Mutations in a minibinder against a Clostridium PRC-barrel protein

The target is a PRC-barrel domain-containing protein from Clostridium.

Target sequence: MKKLSVFLYTNILFKNIYDEFGDVLGELRDVYVTTEEGYARVIGYKIRKDGITFHYEFRYIEFLDKNGSVEIRTRGSKEILPMMYTYLLSKNLL

Starting binder sequence: EEEDEEDEEIVAFMAKMLKALMKNQGFDKFASISKDGKTVRDKDGRVYSSKEALYIIYLQLVNQ

Co-folded model of the target and the binder:
């Protein structure tokens, strides 16, 4: 299995994303990209599992070639919705 | 585009947060929210799910 560093986005669409325990988090459906620093940087991931879309940040993500297909492995997964509410309240933005 | 099978309580919660942000913070990217609270239209007419719109605002705020 070979680590990928440059790849087409269409090669990773709909691929399974695994956590550090080997459990599937879902399929990659999209990414959130910021260009505020003058280059494209991925800051979030849209992932679908069992008919529900989840939004994650990861401390670590890697893309692996497994027999001509991409497998996505992550660590430090952080689902955004539960923390977003707490963050917005703490900043008095609601 | 893809419709979530999310619990209606979660949808209402997200729509409530988004409405509060549109009202209180003066963010001006999103112009309206649908009657059922599931979609939001930006000022250019582009449509987002309320979850997407809320995450875009959140991600912009935390990455400033």
């Amino acid at each position: 299995m070979k680590k990928l560093s440059v790849f087409l986005y269409t090669n990773i669409l709909f691929k399974n994303i695994y956590d550090e325990f080997g459990d599937v988090l879902g399929e990659l459906r999209d990414v959130y990209v910021t260009t505020e620093e003058g280059y494209a940087r991925v800051i979030g991931y849209k992932i679908r599992k069992d008919g529900i879309t989840f939004h994650y940040e990861f401390r670590y993500i890697e893309f692996l070639d497994k027999n001509g297909s991409v497998e996505i492995r992550t660590r430090g997964s952080k689902e955004i919705l539960p923390m977003m509410y707490t963050y917005l309240l703490s900043k008095n933005l609601l | 585009e893809e419709e979530d099978e999310e619990d209606e309580e979660i949808v209402a919660f997200m729509a409530k947060m988004l409405k509060a942000l549109m009202k209180n913070q003066g963010f001006d990217k999103f112009a309206s929210i649908s009657k059922d609270g599931k979609t939001v239209r930006d000022k250019d007419g582009r449509v987002y799910s309320s979850k997407e719109a809320l995450y875009i605002i959140y991600l912009q705020l935390v990455n400033q």

All structures and outcomes described here are computed predictions, not laboratory measurements.

The first trial puts phenylalanine in place of Leu61, in the binder's second helix, and predicted binding is essentially unchanged. Leucine rests against target Tyr87. The variant cannot be placed reliably on the target, so the ring's contacts are unknown. The starting design remains the running best.

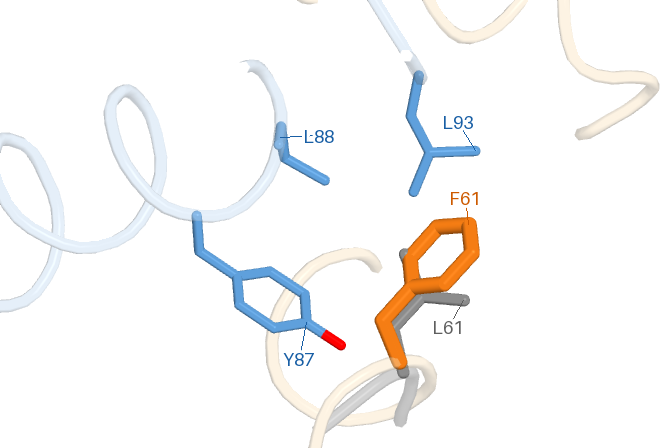
Phenylalanine in place of binder Leu61, with the old side chain gray, the new one orange, and target Tyr87, Leu88 and Leu93 blue. Throughout, dashed lines are the polar contacts of just the one model drawn; only those that persist from model to model count as bonds in the text.

Valine in place of Gln25, in the binder's connecting loop, leaves predicted binding about the same and is not kept. Glutamine lies against target Leu93, which the shorter valine only grazes, suggesting that this contact contributes little.

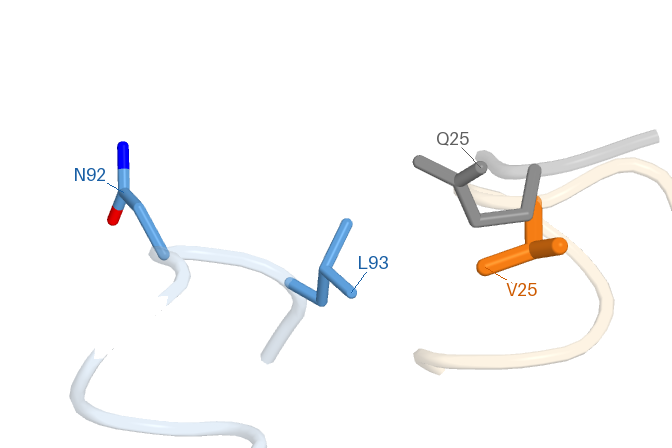
Valine in place of binder Gln25, with target Asn92 and Leu93.

The next trial pairs glutamine in place of Glu52 with aspartate in place of Tyr55, both in the second helix. Predicted binding is reduced, and both are dropped. Glu52 forms a salt bridge with target Lys46, while Tyr55 sits among target Tyr32, His55, Ile80, Leu81 and Met84. Losing the bridge or burying a charge could each be costly, but the mutations are not separated and the new geometry is uncertain.

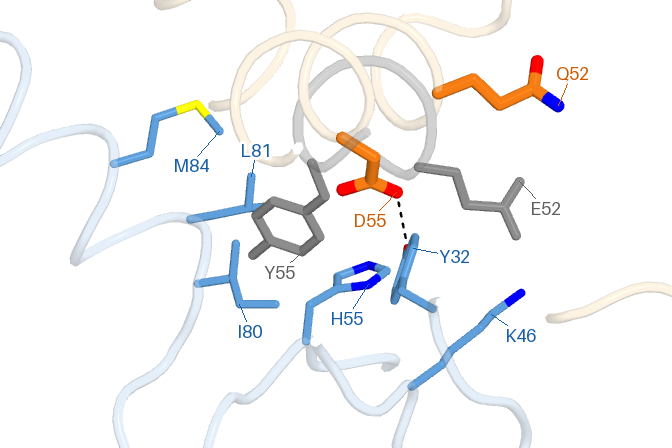
Glutamine and aspartate in place of binder Glu52 and Tyr55, with target Tyr32, Lys46, His55, Ile80, Leu81 and Met84.

Methionine in place of Tyr58, also in the second helix, is predicted to diminish binding and is discarded. Tyrosine covers target Ile80, Met84 and Tyr87. A flexible chain may substitute poorly for that broad ring, though the variant's position is unresolved.

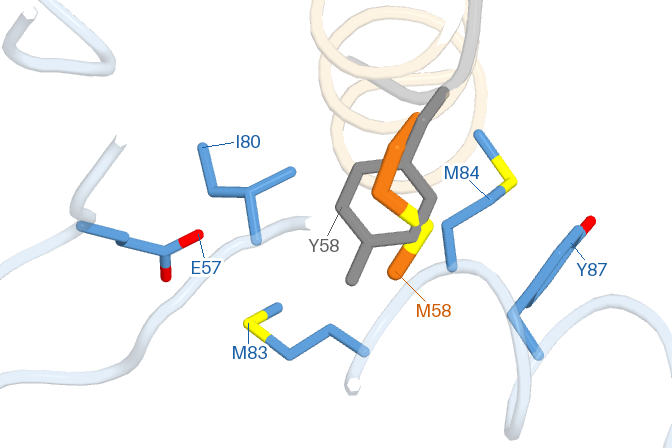
Methionine in place of binder Tyr58, with target Ile80, Met84 and Tyr87.

With isoleucine in place of Glu3, in the binder's N-terminal tail, predicted binding is effectively unchanged, and the running best stands. Glu3 makes a backbone hydrogen bond to target Arg48, which may not depend on its side chain. The variant's structure is too uncertain to confirm this.

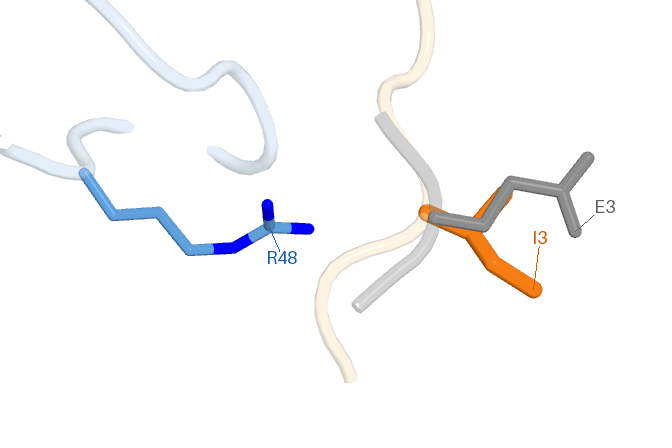
Isoleucine in place of binder Glu3, with target Arg48.

Aspartate in place of Glu6, together with phenylalanine in place of Met17, reduces predicted binding, so neither is kept. Glu6 in the tail touches target Ile52, and Met17 in the first helix touches target Tyr85 and Leu94. No dependable arrangement emerges for the variant, and either mutation could be responsible.

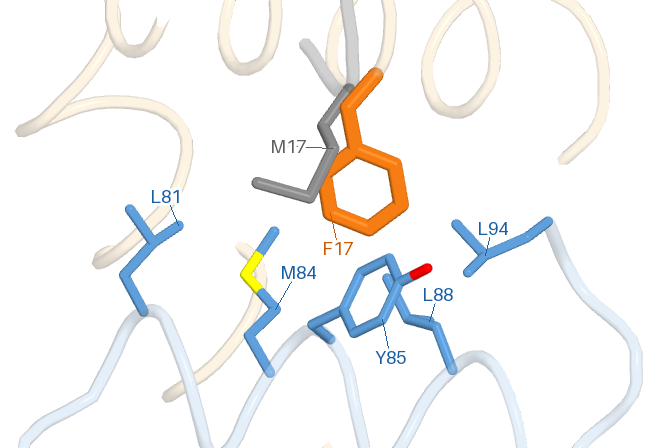
Phenylalanine in place of binder Met17, with target Leu81, Met84, Tyr85, Leu88 and Leu94.

Leucine in place of binder Glu3 leaves predicted binding much as it was and is not adopted. The backbone hydrogen bond to target Arg48 survives, supporting the idea that the side chain matters little here.

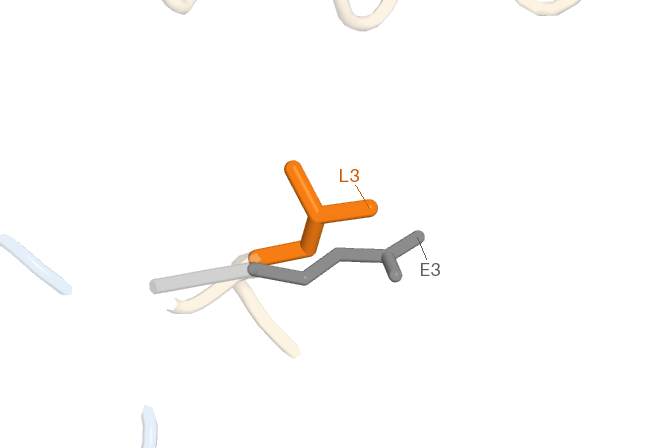
Leucine in place of binder Glu3, with no target residue near enough to draw.

With methionine in place of Phe13, in the first helix, predicted binding is about unchanged, and phenylalanine stays. Its ring meets target Tyr85, whereas methionine finds no lasting partner, so that contact appears dispensable.

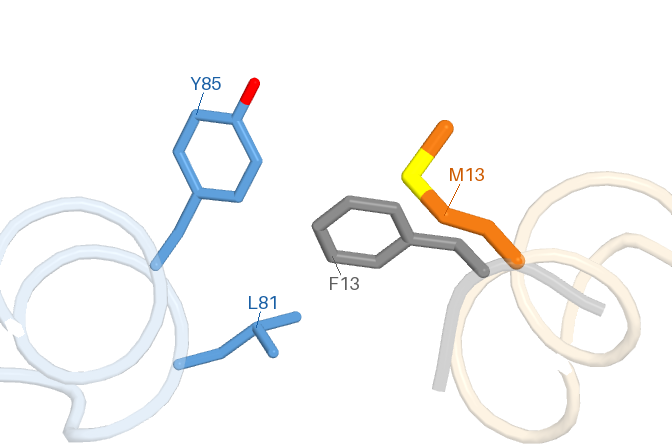
Methionine in place of binder Phe13, with target Leu81 and Tyr85.

Tyrosine in place of neighbouring Met14 is predicted to boost binding, and this variant becomes the running best. Both side chains lie against target Leu81, which now gains a contact with binder Lys51 and loses one with binder Tyr55. The rigid ring may cover the leucine better, although the contacts alone do not establish why it helps.

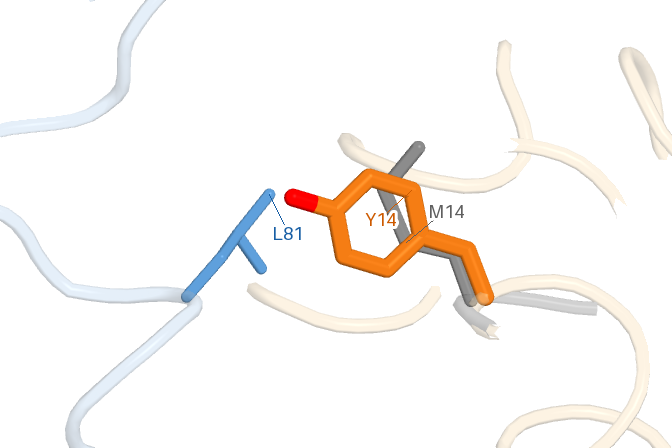
Tyrosine in place of binder Met14, with target Leu81.

On this design, alanine in place of Tyr58 reduces predicted binding and is dropped. A methyl group probably cannot span target Ile80, Met84 and Tyr87 as the ring does, but how the variant sits is unclear.

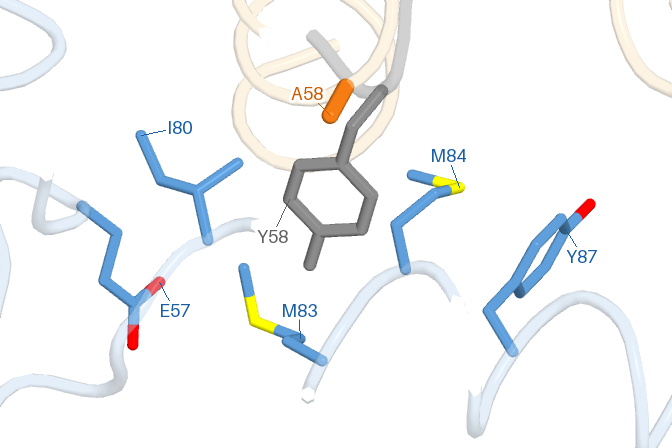
Alanine in place of binder Tyr58, with target Ile80, Met84 and Tyr87.

Next comes valine in place of binder Tyr55, and predicted binding is greatly improved. In the running best, tyrosine touches target Tyr32, Gly44, His55 and Ile80 and hydrogen-bonds to the backbone of target Ile43. Valine gives up that bond and the Gly44 contact, keeps the rest and adds target Leu81. A compact nonpolar group seems to fit this largely hydrophobic pocket better, a reading also consistent with the earlier loss involving aspartate. Val55 joins Tyr14 in the running best.

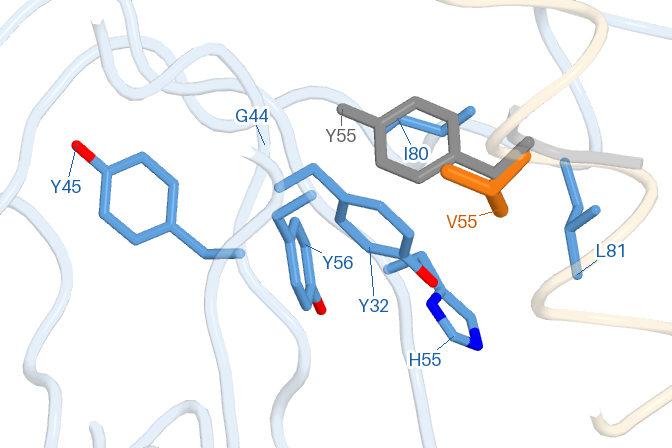
Valine in place of binder Tyr55, with target Tyr32, Gly44, His55, Ile80 and Leu81.

Isoleucine in place of Leu21, in the first helix, leaves predicted binding roughly unchanged and is not carried forward. It retains contact with target Leu88 and trades target Leu94 for Met84. Elsewhere, new contacts with target Leu88 and Met84 may offset lost ones with Tyr87.

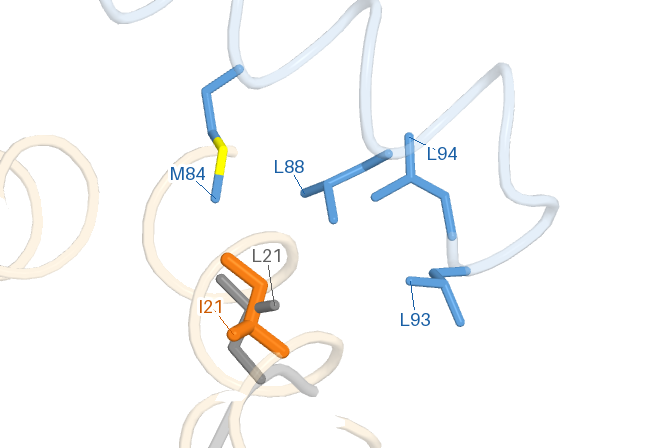
Isoleucine in place of binder Leu21, with target Met84, Leu88, Leu93 and Leu94.

Aspartate in place of the same Leu21 is predicted to diminish binding sharply, and leucine stays. The variant has no trustworthy placement, but a likely cause is that target Leu88 and Leu94, leucine's partners, offer a carboxylate nothing in exchange for the water it would shed.

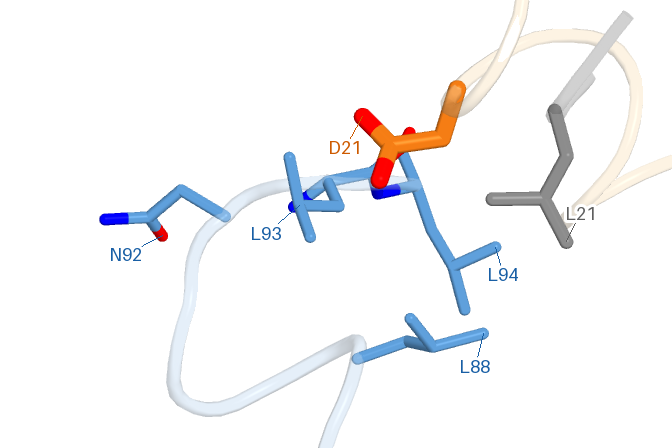
Aspartate in place of binder Leu21, overlaid on the earlier design's pose, with target Leu88, Asn92, Leu93 and Leu94.

With isoleucine in place of Phe27, in the connecting loop, predicted binding is practically unchanged, and the running best stands. The ring's contact with target Leu93 disappears, again suggesting that an individual contact there counts for little.

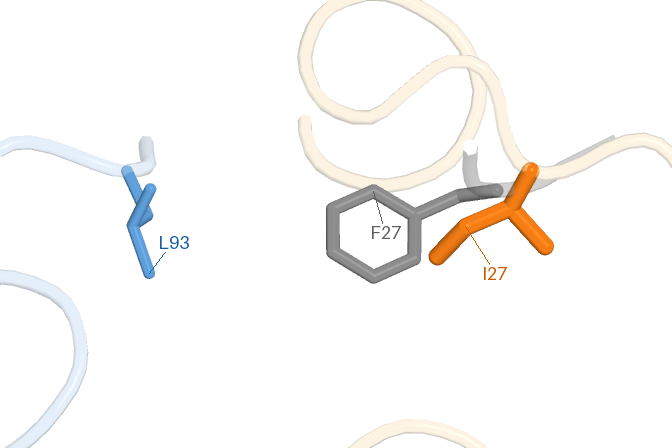
Isoleucine in place of binder Phe27, with target Leu93.

Serine in place of binder Tyr58 reduces predicted binding and is discarded. Of target Ile80, Met84 and Tyr87, serine reaches only Met84, and nearby contacts rearrange. Alongside methionine and alanine, this suggests a need for tyrosine's broad surface.

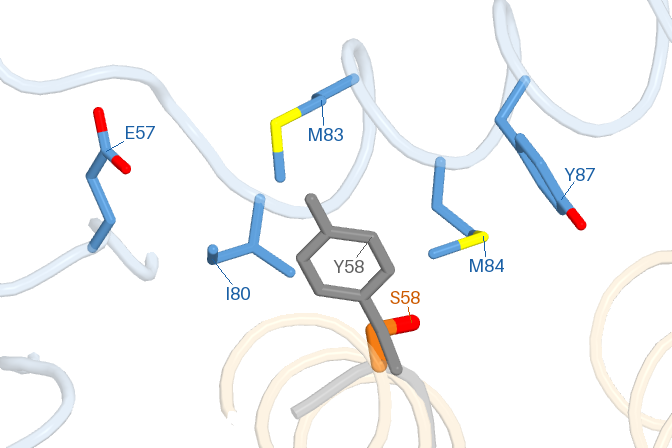
Serine in place of binder Tyr58, with target Ile80, Met84 and Tyr87.

Isoleucine in place of binder Glu6 is predicted to diminish binding and is not kept. Glutamate leans on target Ile52, while isoleucine makes no consistent contact despite being more hydrophobic. Reach may matter here, which would also fit the earlier pair containing the shorter aspartate.

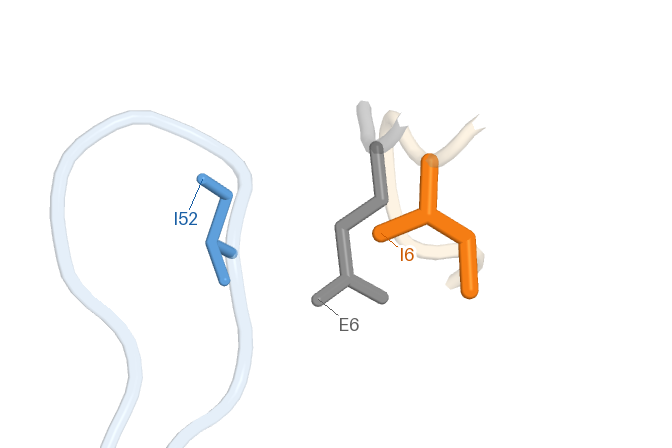
Isoleucine in place of binder Glu6, with target Ile52.

With aspartate in place of Glu2 in the tail and leucine in place of Gly26 in the connecting loop, predicted binding is improved, and both enter the running best. Glu2's salt bridges to target Arg29 and Arg48 give way to a backbone hydrogen bond to Arg48. Leu26 just brushes target Tyr87 and Leu93, where glycine had no stable contact, and packing shifts along both helices. These changes do not clearly explain the gain, and neither mutation can be credited alone.

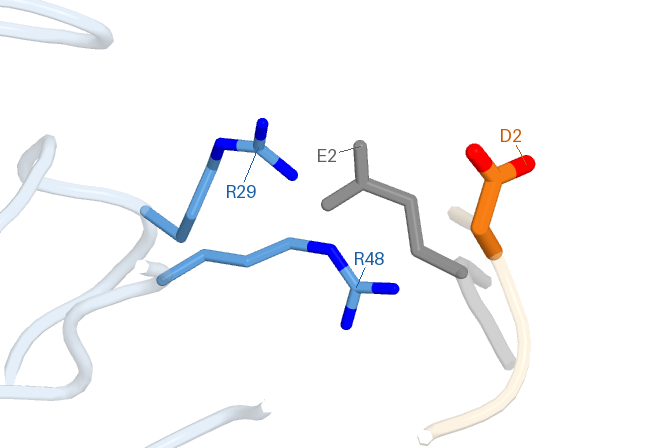
Aspartate in place of binder Glu2, with target Arg29 and Arg48.

Phenylalanine in place of both Leu54 and Tyr58, in the second helix, greatly reduces predicted binding, and the pair is dropped. Position 54 keeps target Leu81 and adds Met84 and Leu88, while position 58 keeps target Ile80, Met83 and Met84 and adds Tyr87. However, binder Met17, Leu21 and Asn24 lose target Tyr85, Met84 and Leu93, respectively. Extra bulk may displace the first helix, or the tyrosine hydroxyl may matter; this trial cannot tell which.

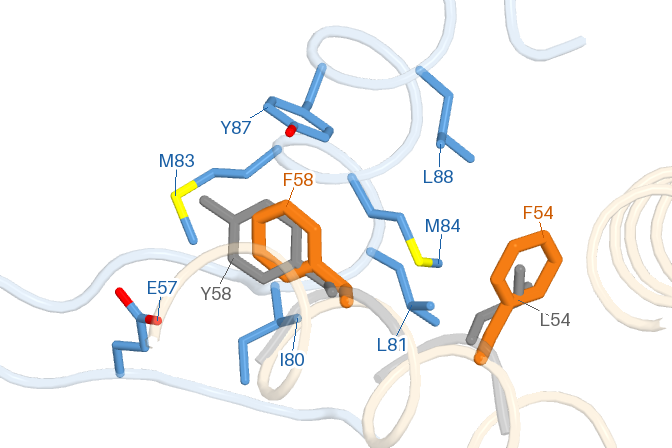
Phenylalanine in place of binder Leu54 and Tyr58, with target Ile80, Leu81, Met83, Met84, Tyr87 and Leu88.

The best design overall carries Asp2, Tyr14, Leu26 and Val55. Its predicted binding is greatly improved over the start, and its interface is modelled with confidence.

Final binder sequence: EDEDEEDEEIVAFYAKMLKALMKNQLFDKFASISKDGKTVRDKDGRVYSSKEALVIIYLQLVNQ

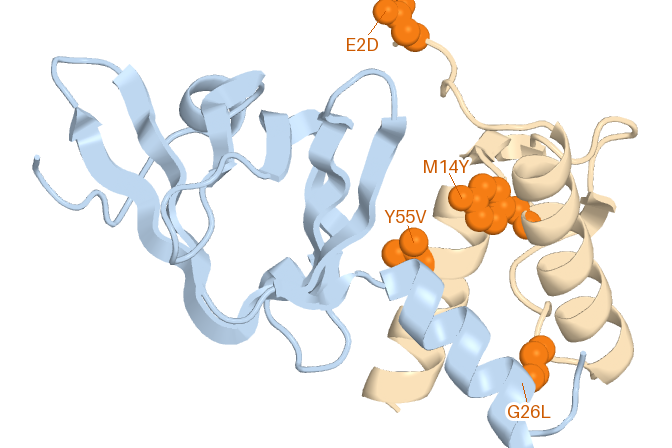
The final complex, with the target pale blue, the binder pale orange and side chains that differ from the start as orange spheres.

Against this target, the predictions favor well-fitted nonpolar side chains on the binder's two helices. They prefer compact valine at position 55, among target Tyr32, His55, Ile80 and Leu81; tyrosine at 58, across target Ile80, Met83 and Met84; tyrosine at 14, against target Leu81; and leucine or isoleucine at 21, beside target Met84 and Leu88.

At the polar edge, they favor keeping binder Glu6 against target Ile52, and they support Asp2 and Leu26 as a pair. Binder Asp4 and Glu52 form modelled salt bridges to target Arg48 and Lys46, though neither is tested alone. Binder positions 3, 13, 25, 27 and 61 tolerate the replacements tried. The predictions argue against placing charge on the hydrophobic face, shrinking Tyr58, or putting phenylalanine at both 54 and 58, where extra contacts come with much weaker predicted binding.